# Mutating a nanobody against a DUF488 domain-containing protein

The target was a DUF488 domain-containing protein from Anaerolineae.

Target sequence: MTDTKQHLCRVGTARIDYRGHAGQRVLNTTIKSGTGLGAVFAPTWKLVMASKQGKLSWQAYIEEYTALMRQRYADNPAAFLEALNSDELIVCCYCRDTHATTKHCHRYILVEILEKIAVHHGNGFEYIGEIHNRR

Starting nanobody, numbered sequentially like the target: QVQLQESGGGLVQAGGSLRLSCAASGSISDALRVGWYRQAPGKLRELVAAIYSSGGTNYADSVKGRFTISRDNAKNTVYLQMNSLKAEDTAVYYCNARLMTSSGAENYWGQGTQVTVSS

Co-folded model of the target and the binder:
Amino acid sequence: MTDTKQHLCRVGTARIDYRGHAGQRVLNTTIKSGTGLGAVFAPTWKLVMASKQGKLSWQAYIEEYTALMRQRYADNPAAFLEALNSDELIVCCYCRDTHATTKHCHRYILVEILEKIAVHHGNGFEYIGEIHNRR
Amino acid sequence: QVQLQESGGGLVQAGGSLRLSCAASGSISDALRVGWYRQAPGKLRELVAAIYSSGGTNYADSVKGRFTISRDNAKNTVYLQMNSLKAEDTAVYYCNARLMTSSGAENYWGQGTQVTVSS
């Protein structure tokens, strides 16, 4: 049996101030300042404000963000595949105020979404954890 | 700090079944997801099956309908029921848990268990 050639995307998460290094594609996925490819993955202002105002449980946030990403994938699958074509992809979100728990950030939901898409396309995928700037 | 230990691998004829178990040394009920990966020689490690914190599951297309992931939170154990095994399922199978820590999400891996399917 001949193996199908597969591309491996190694995905990490980071805070918005992560600087990155050669070989990484670093995406700002925030609604406030995300541009280009990173903006494809940003939550809506409605979703961010509902979460900040305590009007949305974390489970409801997961459901709405996931639905948003499903729709954006349906509308533009090429953007998601471009991100997954990276060797190392670091998705960043603006976690202002370090008192908030990092588990309630869309960047962690995005990792699961990207994994589902990679599996669907037969691509390799590895989550490499939360990445921090070297000091 | 969670340690994961797989068991249940072995040699089986094509068409047969195996059930893999992954015992965790601590609670995995709050994991972002738990799952099984496999790696055959010369191939990339690939996701086989996962259960997400949302309650959703994900299966590789090559195993859908044949493999079932489940969990028993009281025992901190994840299972992979593998039916209708094929030679192509031969690989080392790894348990994985993705847990939130104070520094972000982290992967925890077992050491792997060999599954060999003979024709």

All structures and binding changes below were predicted for each variant, not measured.

## Step 1: Ser103 to Leu

Changing Ser103 to Leu in CDR3 made the modelled interface deteriorate relative to the starting design, which remained the reference. The serine had only grazed target Glu130 and His132, and the variant could not be placed reliably. A larger, greasy side chain may have suited this polar edge poorly.

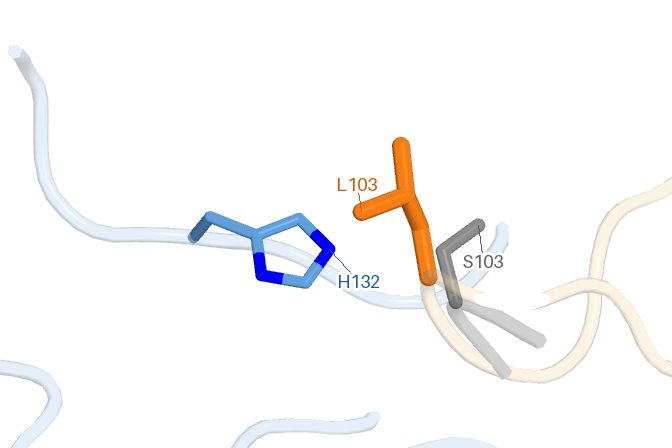
Ser103 to Leu near target His132, with the old side chain gray, the new one orange and target residues blue. Dashes in these pictures mark polar contacts in a single prediction; some don't hold up in repeat predictions, and the text doesn't count them.

## Step 2: Gly104 to Asp

With Gly104 mutated to Asp, the nanobody was expected to be a much weaker binder. This CDR3 glycine had lightly brushed target Tyr108 and Glu130, while the variant found no dependable binding position. Adding a side chain may have crowded or stiffened the loop.

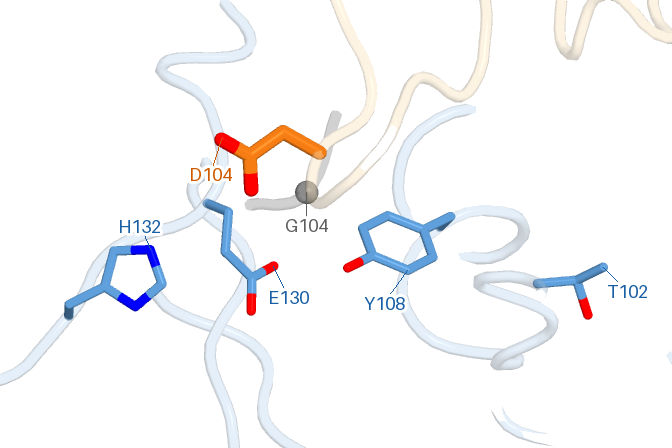
Gly104 to Asp with target Thr102, Tyr108, Glu130 and His132.

## Step 3: Tyr52 to Thr, Ser54 to Met, Met100 to Ile, Glu106 to Pro

Tyr52 to Thr, Ser54 to Met, Met100 to Ile and Glu106 to Pro together made the modelled interface deteriorate sharply. In CDR2, Tyr52 had rested against target Glu112 and Lys116, and Ser54 had skimmed target Gln59 and Ile62. In CDR3, Met100 had leaned on target Tyr108, while Glu106 had no lasting contact. The variant's placement was uncertain, and no single mutation could be blamed.

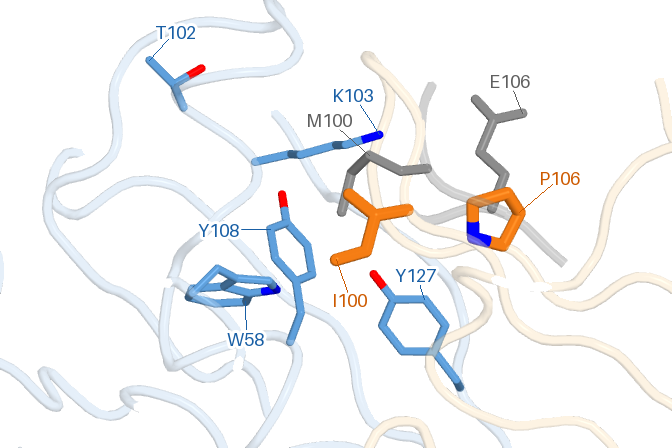
Met100 to Ile and Glu106 to Pro with target Trp58, Thr102, Lys103, Tyr108 and Tyr127.

## Step 4: Arg33 to Gln, Arg98 to His, Gly104 to Asn, Glu106 to Met

Combining Arg33 to Gln, Arg98 to His, Gly104 to Asn and Glu106 to Met gave a much weaker expected binder, with no trustworthy pose. Arg33 in CDR1 and Arg98 in CDR3 had each formed salt bridges with Glu112 and Glu115 on a target helix. Losing both positive charges was a plausible cause, but could not be separated from the other two mutations.

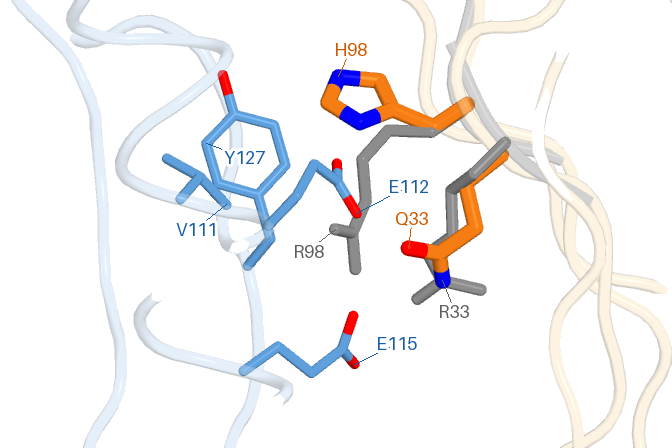
Arg98 to His and Arg33 to Gln, overlaid on the earlier pose, with target Val111, Glu112, Glu115 and Tyr127.

## Step 5: Arg33 to Glu

The modelled interface deteriorated severely when Arg33 alone became Glu. The arginine had paired with target Glu112 and Glu115, and no clear binding arrangement survived its replacement. Reversing the charge probably turned attraction to this acidic patch into repulsion.

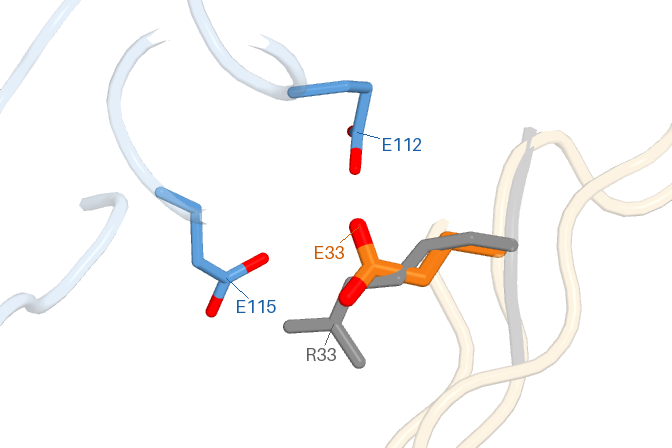
Arg33 to Glu, overlaid on the earlier pose, with target Glu112 and Glu115.

## Step 6: Asn107 to Leu

Asn107 to Leu, in CDR3, was expected to produce a far weaker binder. The asparagine had hydrogen-bonded to the backbone of Tyr127 in a target strand. A leucine side chain cannot make that bond, which may explain why the variant lacked a well-defined pose.

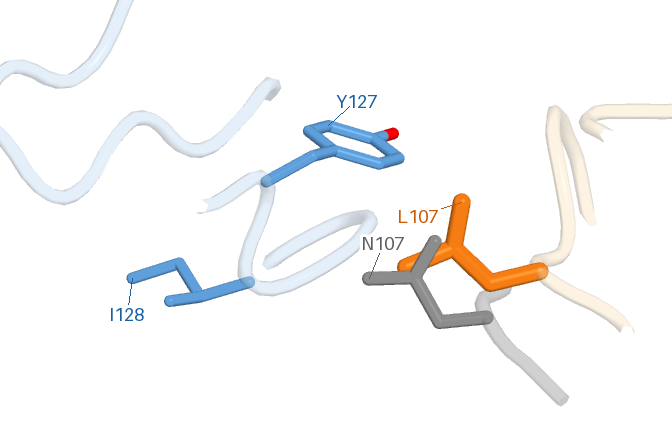
Asn107 to Leu with target Tyr127 and Ile128.

## Step 7: Asn107 to His

On mutating Asn107 to His, the modelled interface deteriorated greatly and the binder's position became uncertain. Histidine can form hydrogen bonds, so polarity alone seemed insufficient. Reaching the backbone of target Tyr127 probably depended on the size and geometry of the asparagine amide.

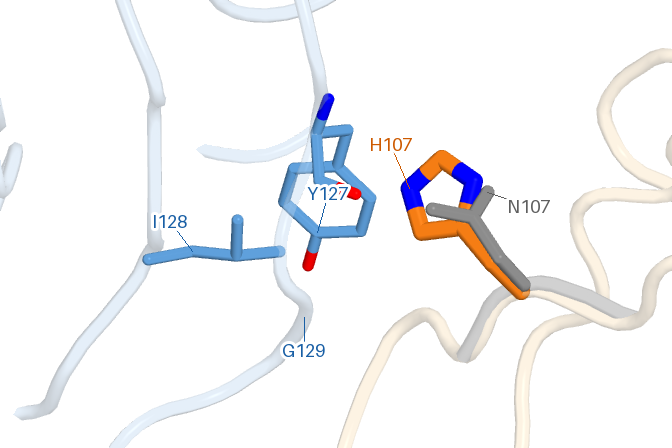
Asn107 to His, overlaid on the earlier pose, with target Tyr127, Ile128 and Gly129.

## Step 8: Gly104 to Arg

The Gly104 to Arg variant was expected to be a much weaker binder. The glycine's faint contacts with target Tyr108 and Glu130 gave way to an unresolved placement. Since both charges had fared badly here, limited room or a need for backbone flexibility seemed likelier than an electrostatic cause.

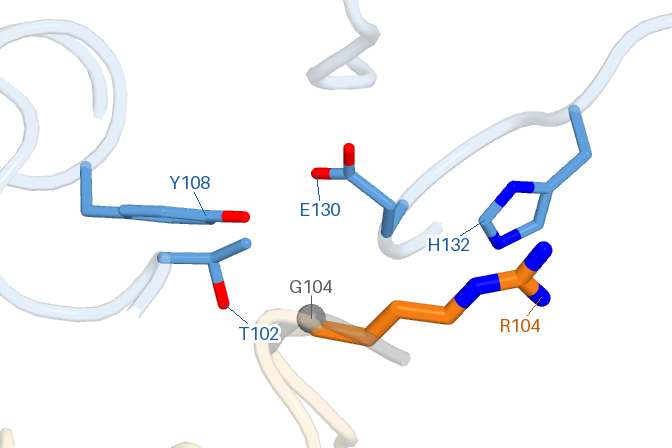
Gly104 to Arg, overlaid on the earlier pose, with target Thr102, Tyr108, Glu130 and His132.

## Step 9: Ser54 to Val

Ser54 to Val left the modelled interface about as good as before. The pose shifted, and valine settled against target Thr66 and Glu112, whereas serine had skimmed Gln59 and Ile62. Binder Leu32 gained contact with target Glu112, and binder Tyr52 hydrogen-bonded to target Glu115. However, binder Tyr37 and Leu47 let go of that Glu115, and binder Asn58 left target Lys116. Gains and losses apparently cancelled, and the starting design stayed the reference.

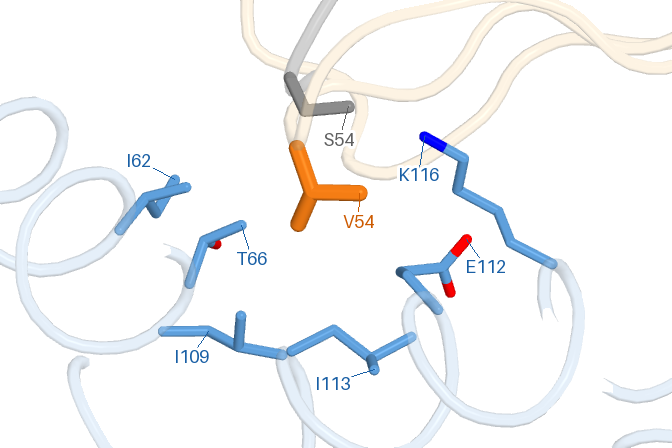
Ser54 to Val, with the old binder overlaid on the new pose, near target Ile62, Thr66, Glu112 and Lys116.

## Step 10: Tyr52 to Asn

Mutating Tyr52 to Asn improved the modelled interface greatly, and this variant became the reference. The tyrosine had lain against target Glu112 and Lys116. Asparagine kept the Glu112 contact and added a hydrogen bond to it. A compact amide probably suited this charged helix face better than a bulky ring.

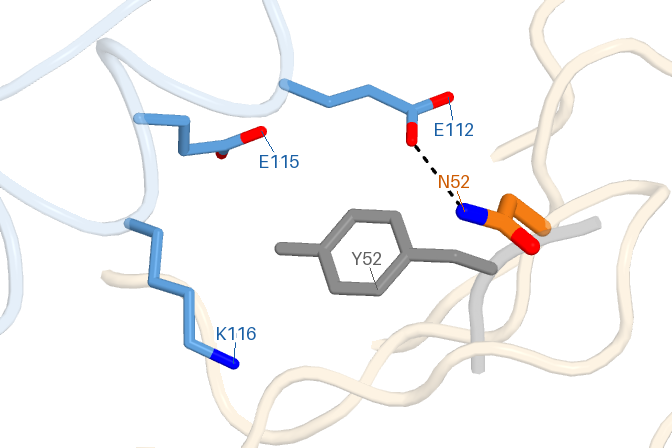
Tyr52 to Asn with target Glu112, Glu115 and Lys116.

## Step 11: Gly104 to Ser

Gly104 to Ser gave a much weaker expected binder than the new reference. Serine still brushed target Tyr108, but not Glu130. Binder Leu32, Arg33 and Arg98 gained contacts with target Glu112, while binder Asn52 lost its hydrogen bond there. In CDR3, Met100 left target Lys103, and the Ser103 backbone lost a hydrogen bond to target His132. Even a small side chain seemed to disturb the loop.

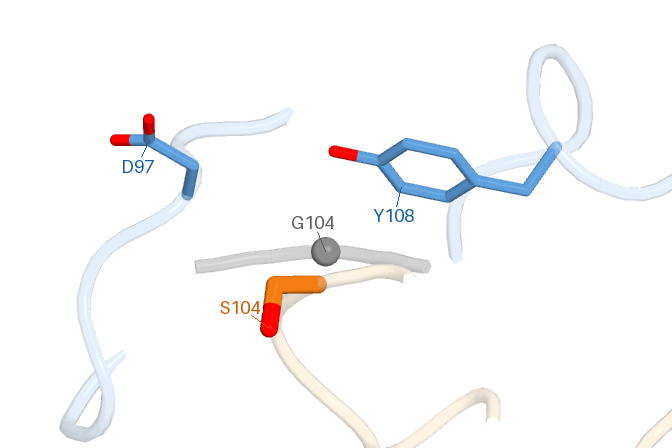
Gly104 to Ser, with the old binder overlaid on the new pose, near target Asp97 and Tyr108.

## Step 12: Ala105 to Arg

Replacing Ala105 with Arg caused a steep deterioration of the modelled interface. This CDR3 alanine had nestled against target Tyr108 and Tyr127, with a hydrogen bond between its backbone and that of target Glu130. The variant had no reliable pose, probably because arginine was too large to sit beside the two rings.

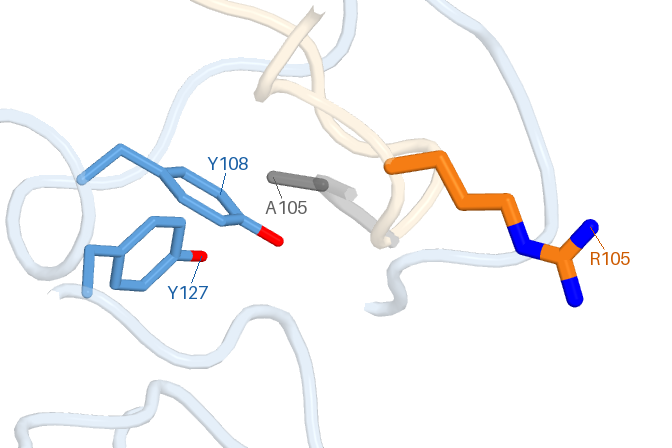
Ala105 to Arg with target Tyr108 and Tyr127.

## Step 13: Ser54 to Asp

The Ser54 to Asp variant was expected to be a stronger binder and became the reference, retaining Asn52. Serine had by then been hydrogen-bonded to target Gln59, whereas aspartate only grazed Gln59 and Ile62. Binder Ser53 gained backbone and side-chain hydrogen bonds to target Glu112, while binder Asn52 lost its own. The benefit may therefore have come indirectly, through a repositioned CDR2.

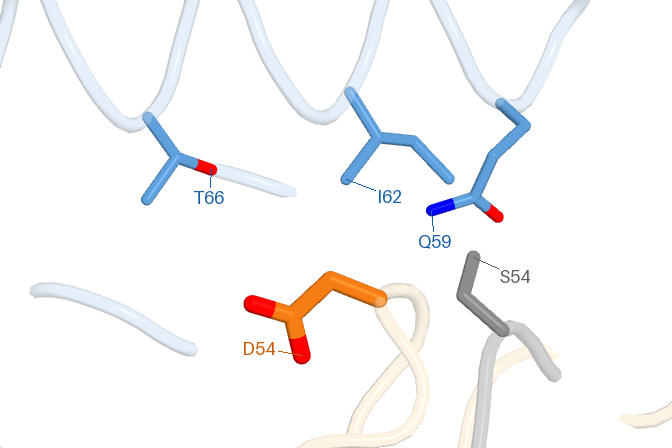
Ser54 to Asp with target Gln59, Ile62 and Thr66.

## Step 14: Ser53 to Ala

After Ser53 was mutated to Ala, the modelled interface deteriorated markedly. The backbone hydrogen bond to target Glu112 persisted, but the side-chain bond disappeared with the hydroxyl. That small polar group appeared important for holding CDR2 against the glutamate in this reference.

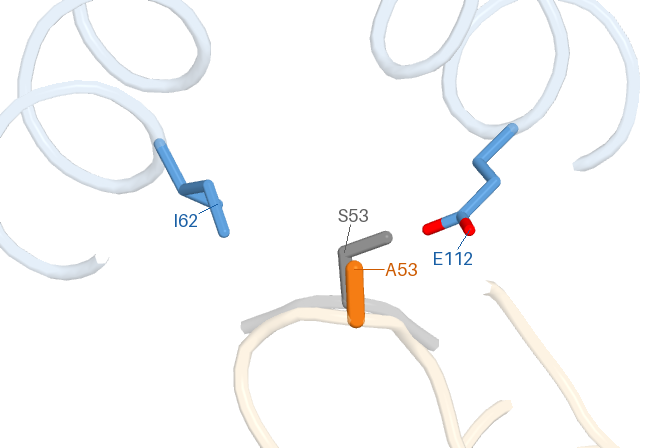
Ser53 to Ala with target Ile62 and Glu112.

## Step 15: Arg33 to Lys, Asn58 to Ala, Met100 to Leu, Ala105 to Ser

Together, Arg33 to Lys, Asn58 to Ala, Met100 to Leu and Ala105 to Ser improved the modelled interface, and all four were carried into the new reference. Lys33 formed salt bridges with target Glu112 and Glu115, where arginine had by then bridged only Glu115. Ala58 kept the contact with target Lys116. Leu100 added target Trp58 to methionine's partners, Lys103 and Tyr108. Ser105 stayed against both target tyrosines, exchanging the backbone bond to Glu130 for one to Tyr127.

Elsewhere, binder Leu32 gained contact with target Glu112. Binder Ser53 switched its backbone bond from that glutamate to target Gln59 and met target Ile62. Binder Asn52 left target Glu112, and framework Leu44 left target Leu8. No single mutation could be credited with the improvement.

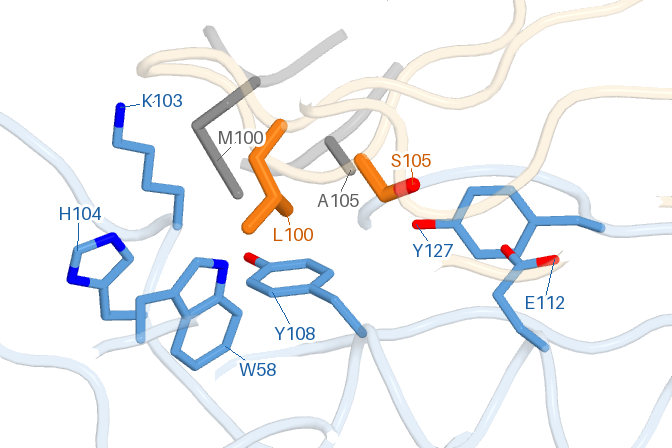
Ala105 to Ser and Met100 to Leu with target Trp58, Lys103, Tyr108 and Tyr127.

## Step 16: Leu32 to Glu

Leu32 to Glu, in CDR1, yielded a far weaker expected binder and was not kept. Leucine had rested on target Tyr108 and Glu112, while the variant could not be placed with any certainty. The mutation probably sacrificed nonpolar packing and put like charges side by side.

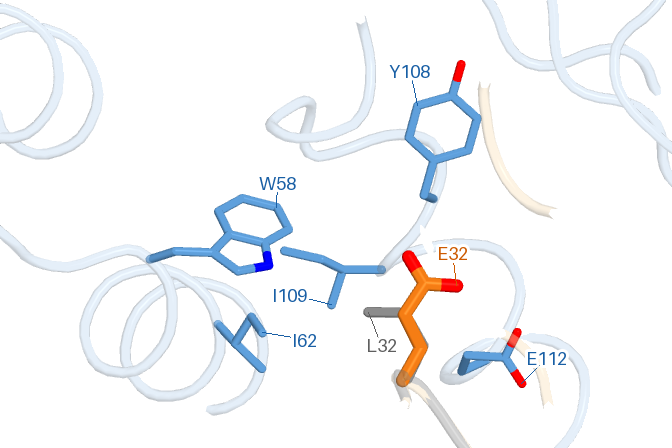
Leu32 to Glu, overlaid on the earlier pose, with target Trp58, Ile62, Tyr108 and Glu112.

## The final design

The best design was the step 15 variant, carrying Lys33, Asn52, Asp54, Ala58, Leu100 and Ser105. Its interface was predicted with confidence, and it was expected to be a much stronger binder than the starting nanobody.

Final sequence: QVQLQESGGGLVQAGGSLRLSCAASGSISDALKVGWYRQAPGKLRELVAAINSDGGTAYADSVKGRFTISRDNAKNTVYLQMNSLKAEDTAVYYCNARLLTSSGSENYWGQGTQVTVSS

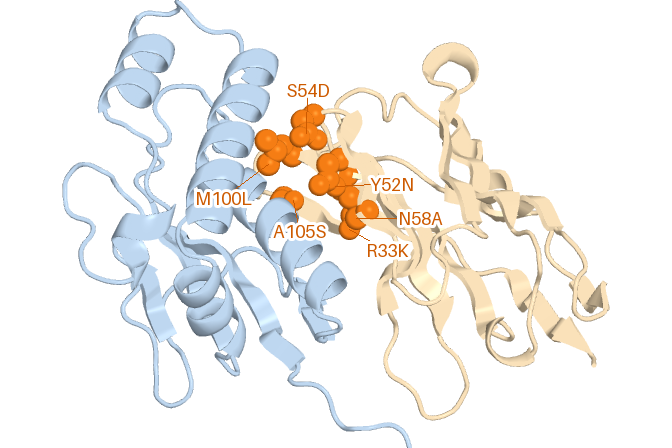
The final complex, with the target pale blue, the binder pale orange and side chains differing from the start as orange spheres.

## What the predictions favored

The predictions favored positive side chains facing target Glu112 and Glu115, supplied by binder Lys33 and Arg98. Framework Tyr37 hydrogen-bonded to target Glu115, and framework Leu47 covered target Glu115 and Val119. Around target Tyr108, the final design used nonpolar leucines at binder positions 32 and 100, with a small residue at 105 that also met target Tyr127.

In CDR2, the predictions favored compact polar residues: Asn52, Ser53 and Asp54, the last forming a salt bridge with target Arg70 in the final model. The binder's Thr57 backbone and Ala58 engaged target Lys116.

The changes to avoid were glutamate at binder positions 32 or 33, leucine at 103, replacement of Gly104 and a long side chain at 105. Removing the Ser53 hydroxyl or replacing Asn107 was also costly in the designs where it was tried, although their side-chain hydrogen bonds were not among the final model's contacts.